Editing an antibody Fv against a DUF3617 protein

The starting design was an antibody Fv that sat across the strands of a DUF3617 domain-containing protein from Alphaproteobacteria, held mainly by its complementarity-determining regions (CDRs). All structures and outcomes here were predicted, and none was tested experimentally. Residues are numbered sequentially along each chain, not by an antibody convention.

The target, possibly one domain of that protein: MRLYILIFLISFNSYSIDWNFKYSGFSEIKKLNFNSNDEAINFNNYGTWEDSLGNYGEGKCQGMSTIEDNQNDMKFYCEYIDQDNEKMIGKGIRKSDINAGVGKMIMIDGQGKWKKMIGAECTYAIKYKGRVFFAAQKCKKSL

The starting design: VH: DVQLQQSGAELVRPGASVKLSCKASGYTFTRFIMHWVKQTPVHGLEWIGAIPIRWNAAAYSQKFKGKATKTADKSSSTAYMELRSLTSEDSAVYYCTIYLFSPKRKIYWGQGTLVTVSS VL: DIVMTQSPKSMSMSVGERVTLSCKASENFIDYYSWYQQKPEQSPKLLIYGASNRYTGVPDRFTGSGSATDFTLTLSSVQAEDLADYYCGQHFMSLLTFGAGTKLELK

In CDR-H2, heavy Pro52, Ala57 and Ala59 covered the target's Phe26 and Tyr46, while heavy Trp55 lay along its Tyr46, Glu58, Gly59 and Lys60. Light Phe29, Met93 and Leu95 met a hydrophobic patch at the target's Val132 and Phe134. A script chose the edits, and each round was built on and compared with the best design so far, the incumbent.

According to the structural model, the first round's heavy Ala57→Met, light Phe29→Ile and light Phe92→Asn decreased binding. Heavy Ala57 had rested against the target's Tyr46, light Phe29 against its Phe134, and light Phe92 had grazed its Glu50. The variant could not be placed reliably, so its contacts were unknown and no single edit could be blamed. The starting design stayed.

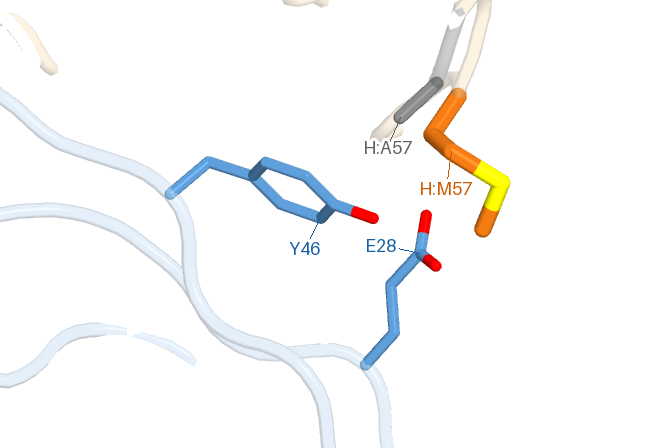
Heavy Ala57→Met near the target's Glu28 and Tyr46, with the old side chain gray, the new one orange and target residues blue. Dashes in these pictures mark polar contacts in a single prediction; the text follows the consensus of the predictions, so the two can differ.

Introducing heavy Arg31→Tyr, heavy Arg54→Gln and light Phe92→Lys in round two lowered predicted affinity. Heavy Arg31 had hydrogen-bonded to the backbone of the target's Gln83, and heavy Arg54 to its Asn85. Removing positive charge beside an acidic stretch may have hurt, but the variant's pose was too uncertain to tell, and it was dropped.

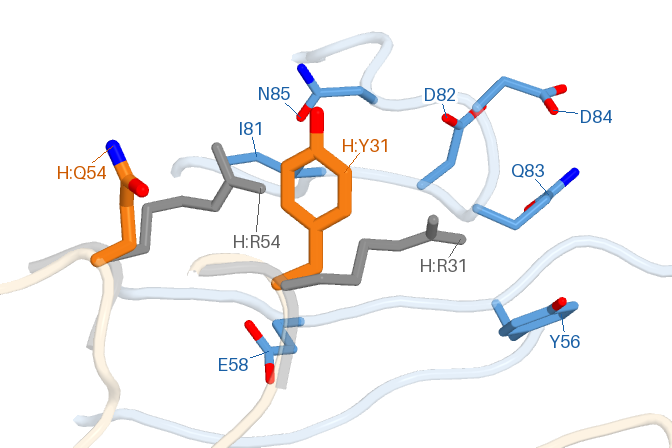
Heavy Arg31→Tyr and Arg54→Gln with the target's Glu58 and Ile81 through Asn85.

For heavy Arg31→Glu, heavy Phe101→Tyr and light Phe29→Glu in round three, the predicted change in binding was a decrease. Heavy Phe101, in CDR-H3, had only brushed the target's Thr48 and Tyr56. The glutamates replaced a hydrogen-bond donor and a ring that had met the target's Phe134, both plausibly costly swaps. No dependable pose emerged, and the incumbent stood.

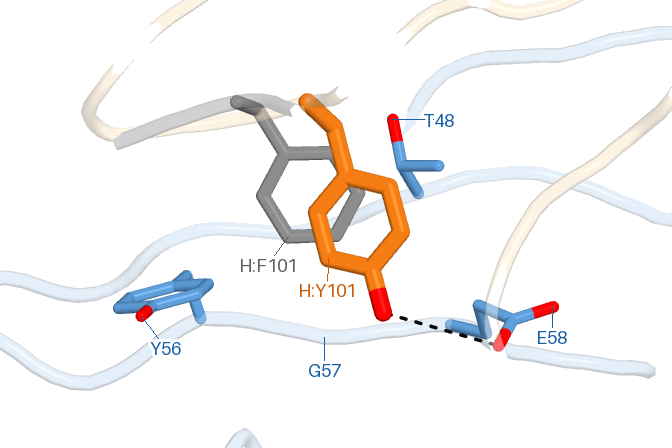
Heavy Phe101→Tyr with the target's Thr48, Tyr56, Gly57 and Glu58.

With heavy Pro52→Met, light Phe92→Leu and light Ser94→Phe applied in round four, predicted binding was greatly enhanced. Heavy Pro52 had touched the target's Phe26 and Tyr46; methionine reached along Tyr46, Gly47 and Glu58. In CDR-L3, light Leu92 met the target's Phe134, and light Phe94 traded serine's hydrogen bond to the backbone of the target's Ser24 for contact with Gly25 and Phe26. Heavy Ala57 also gained the target's Phe26, while heavy Arg54 lost its bond to Asn85.

Glycines leave a strand's surface open for larger side chains to cover, which may explain the gain, though this round could not apportion the credit. All three edits entered the new incumbent.

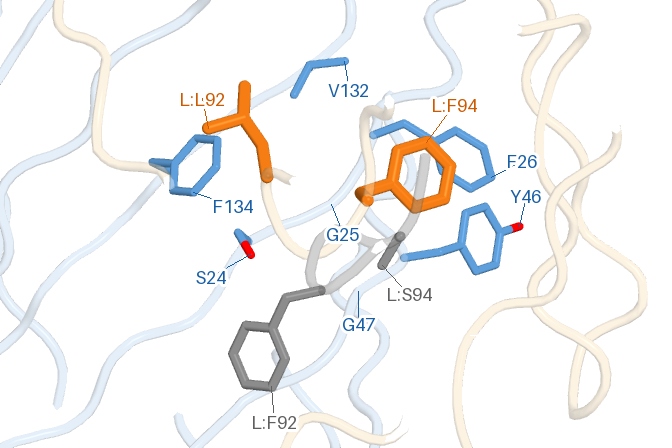
Light Ser94→Phe and Phe92→Leu with the target's Ser24, Gly25, Phe26 and Phe134.

Round five tried heavy Trp55→Asn, light Glu27→Trp and light Ile30→Trp, a large predicted impairment. Heavy Trp55 had spanned the target's Tyr46 and Glu58 through Lys60, light Glu27 had formed a salt bridge with its Lys129, and light Ile30 had made no consistent contact. Asparagine cannot cover what an indole ring does, making it a reasonable suspect, but the variant had no trustworthy pose and was discarded.

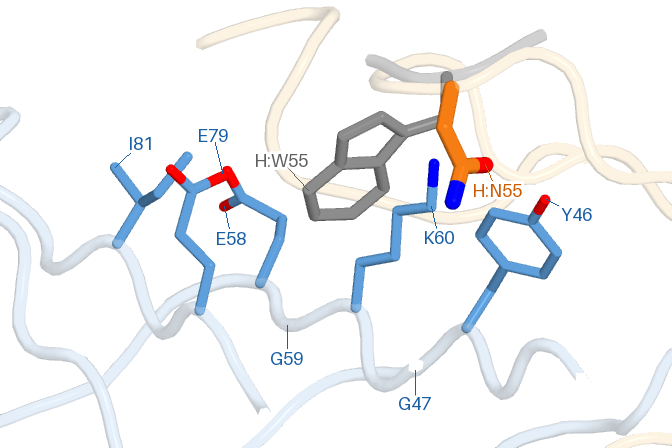
Heavy Trp55→Asn with the target's Tyr46, Glu58, Gly59 and Lys60.

According to the model, light Leu92→Phe in round six left binding about the same. The restored ring kept leucine's contact with the target's Phe134 and added Ser24. This reversal suggested that round four's gain came mainly from heavy Met52, light Phe94 or both. Leucine stayed.

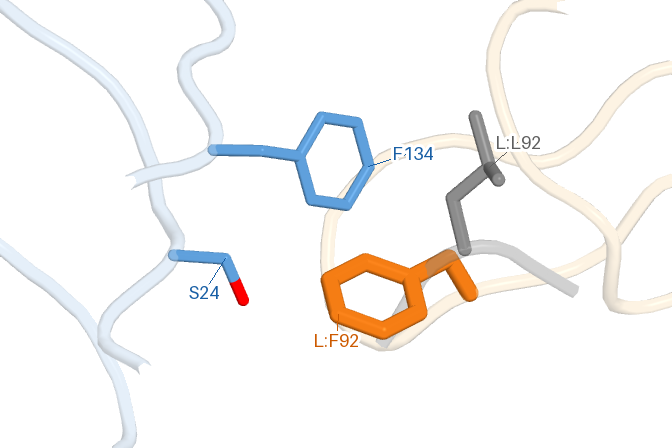
Light Leu92→Phe with the target's Ser24 and Phe134.

Introducing heavy Arg105→Ser in round seven kept predicted affinity roughly level. The CDR-H3 salt bridge to the target's Glu50 vanished, as did heavy Phe101's contact with Thr48 and heavy Ala57's with Phe26, while heavy Arg54 regained its bond to Asn85. A salt bridge can contribute little when water solvates both partners well, as may have been true here. The edit was not kept.

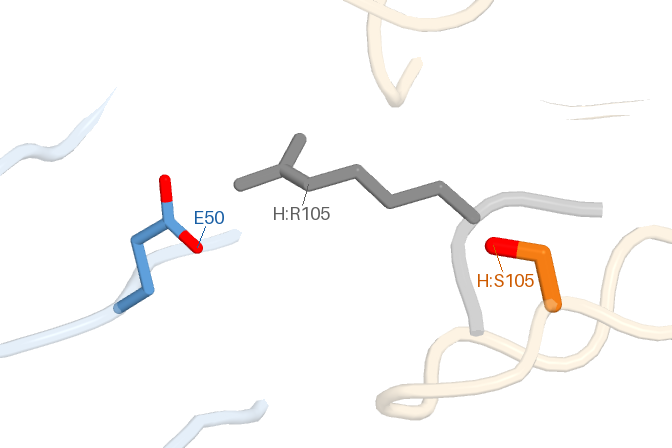
Heavy Arg105→Ser with the target's Glu50.

For heavy Arg54→Tyr in round eight, the predicted change in binding was a large decrease. Tyrosine preserved contact with the target's Ile81 but could not replace arginine's salt bridge to Glu58. Heavy Arg31 also lost its own bridge to Glu58 and its bond to the backbone of Asp82, and heavy Ala57 left Phe26. A backbone hydrogen bond gained between heavy Phe32 and the target's Glu58 apparently did not compensate. This single edit suggested that the arginine supported a wider polar network, and the incumbent retained it.

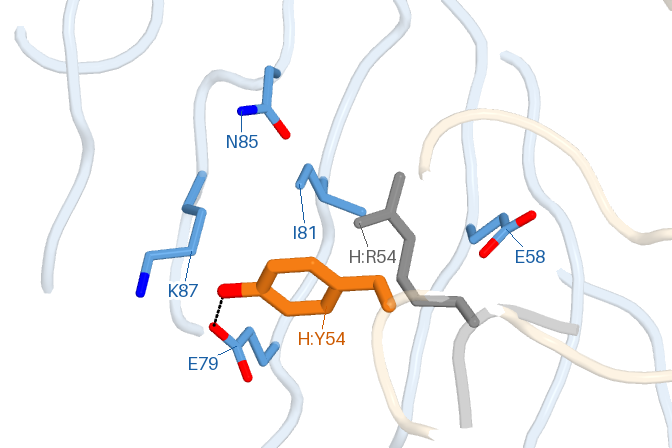
Heavy Arg54→Tyr with the target's Glu58, Glu79, Ile81 and Asn85.

With heavy Phe32→Lys, Arg54→Trp and Trp55→Val applied in round nine, predicted binding was sharply reduced. Heavy Phe32 had lacked a stable contact, but the other edits removed a salt bridge to the target's Glu58 and the broad ring over its Gly59. Losing the arginine fitted round eight's lesson, although the unresolved pose left the individual effects unknown. None was carried forward.

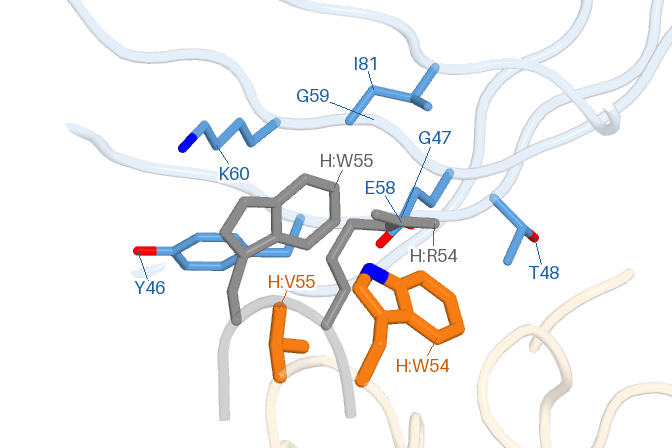
Heavy Trp55→Val and Arg54→Trp with the target's Tyr46, Glu58, Gly59, Lys60 and Ile81.

Round ten tried light Glu27→Gly, a probable wash for predicted binding. Glycine gave up the CDR-L1 salt bridge and packing with the target's Lys129, and heavy Ala57 lost Phe26. Hydrogen bonds appeared from light Tyr32 to the target's Glu50 and from heavy Arg54 to Asn85. The bridge seemed dispensable or readily offset, and the incumbent remained.

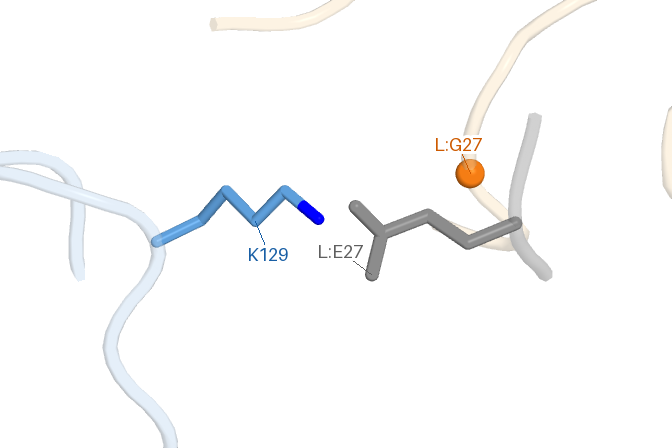
Light Glu27→Gly with the target's Lys129.

According to the model, light Phe29→Ile, tried alone in round eleven, increased binding. The ring had touched the target's Lys127, Lys129 and Phe134, whereas isoleucine made no lasting contact. Its neighbors changed too: light Glu27 gained a salt bridge to the target's Lys127 while losing its packing against Lys129, light Tyr32 bonded to Glu50, and the backbone of light Leu92 bonded to Ser24.

The smaller side chain perhaps let the light loops settle more favorably. In round one, its companion edits or the different background may have masked this benefit. The variant became the incumbent.

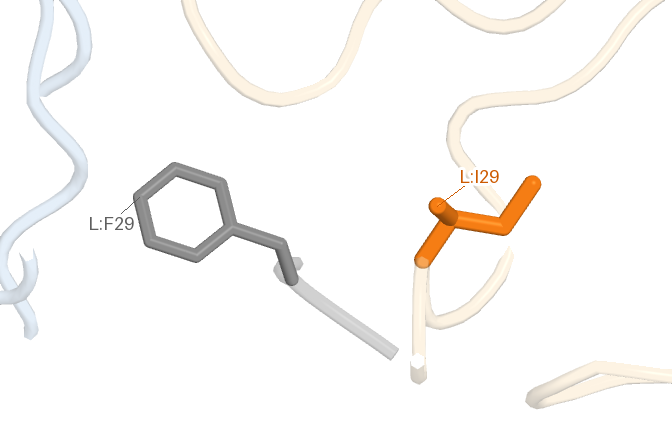
Light Phe29→Ile, with no target residue near enough to draw.

Introducing heavy Ala57→Glu, heavy Ala58→Ser and light Leu95→Val in round twelve greatly lowered predicted affinity. Heavy Ala57 had nestled against the target's Phe26 and Tyr46, heavy Ala58 had skimmed Phe26, and light Leu95 had met Val132. A carboxylate would plausibly suit that aromatic surface poorly, and valine has less reach than leucine. With no credible pose, these remained guesses, and the edits were dropped.

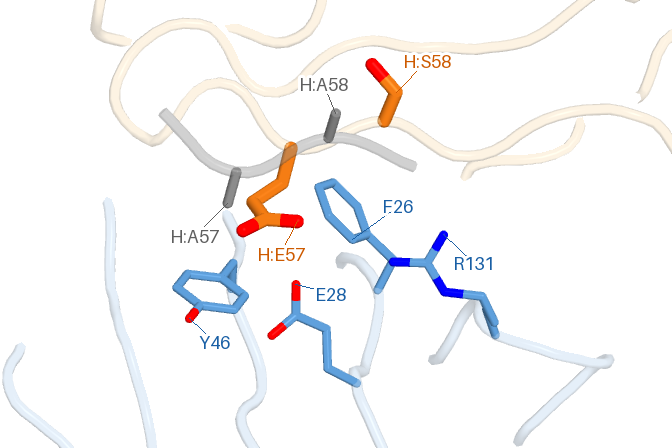
Heavy Ala57→Glu and Ala58→Ser with the target's Phe26, Glu28, Tyr46 and Arg131.

For heavy Ile33→Leu in round thirteen, the predicted change in binding was essentially none. This CDR-H1 position lost its contact with the target's Thr48, while packing against Glu58 passed from heavy Arg31 to heavy Arg54. The threonine contact appeared to matter little, and isoleucine stayed.

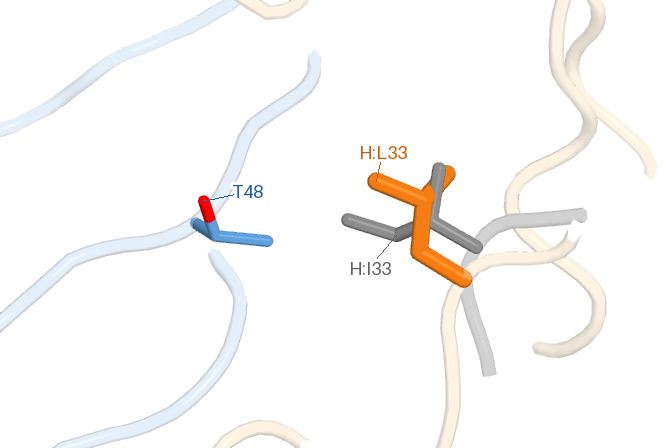
Heavy Ile33→Leu with the target's Thr48.

With heavy Tyr27→Asp applied in round fourteen, predicted binding was reduced. Neither side chain consistently touched the target, yet light Ile30 lost the target's Phe134, light Met93 lost Tyr128, and light Leu92 lost its bond to Ser24. Local contacts did not explain this; the tyrosine may have supported CDR-H1 and hence the whole pose. The edit was not kept.

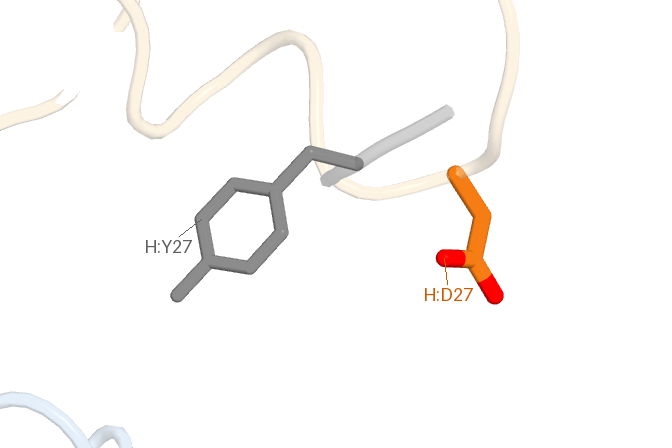
Heavy Tyr27→Asp, with no target residue within drawing range.

The best design overall came from round eleven and carried heavy Pro52→Met with light Phe29→Ile, Phe92→Leu and Ser94→Phe. It was predicted to bind far better than the start, with moderate confidence in its interface.

The final design: VH: DVQLQQSGAELVRPGASVKLSCKASGYTFTRFIMHWVKQTPVHGLEWIGAIMIRWNAAAYSQKFKGKATKTADKSSSTAYMELRSLTSEDSAVYYCTIYLFSPKRKIYWGQGTLVTVSS VL: DIVMTQSPKSMSMSVGERVTLSCKASENIIDYYSWYQQKPEQSPKLLIYGASNRYTGVPDRFTGSGSATDFTLTLSSVQAEDLADYYCGQHLMFLLTFGAGTKLELK

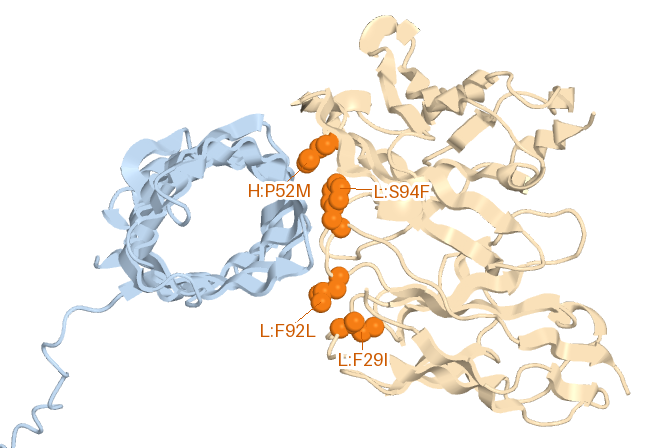
The whole final complex, with the target pale blue, the binder pale orange and side chains that differ from the start as orange spheres.

For this target, the predictions favored broad nonpolar cover over its Gly25, Phe26, Tyr46 and Gly47, supplied jointly by heavy Met52 and light Phe94. They favored arginine at heavy 54 beside the target's Glu58, where heavy Arg31 also reached. Heavy Trp55 over the target's Gly59, a small heavy Ala57, and light Met93 and Leu95 around its Val132 and Phe134 completed the core, though these residues and heavy Arg31 were never tested singly.

On the light chain, leucine or phenylalanine served at 92, and isoleucine was preferred to phenylalanine at 29. The salt bridges from heavy Arg105 and light Glu27 each seemed optional. The predictions argued against replacing heavy Arg54 with an aromatic residue or heavy Tyr27 with aspartate and, more tentatively, against shrinking heavy Trp55 or enlarging or charging heavy Ala57.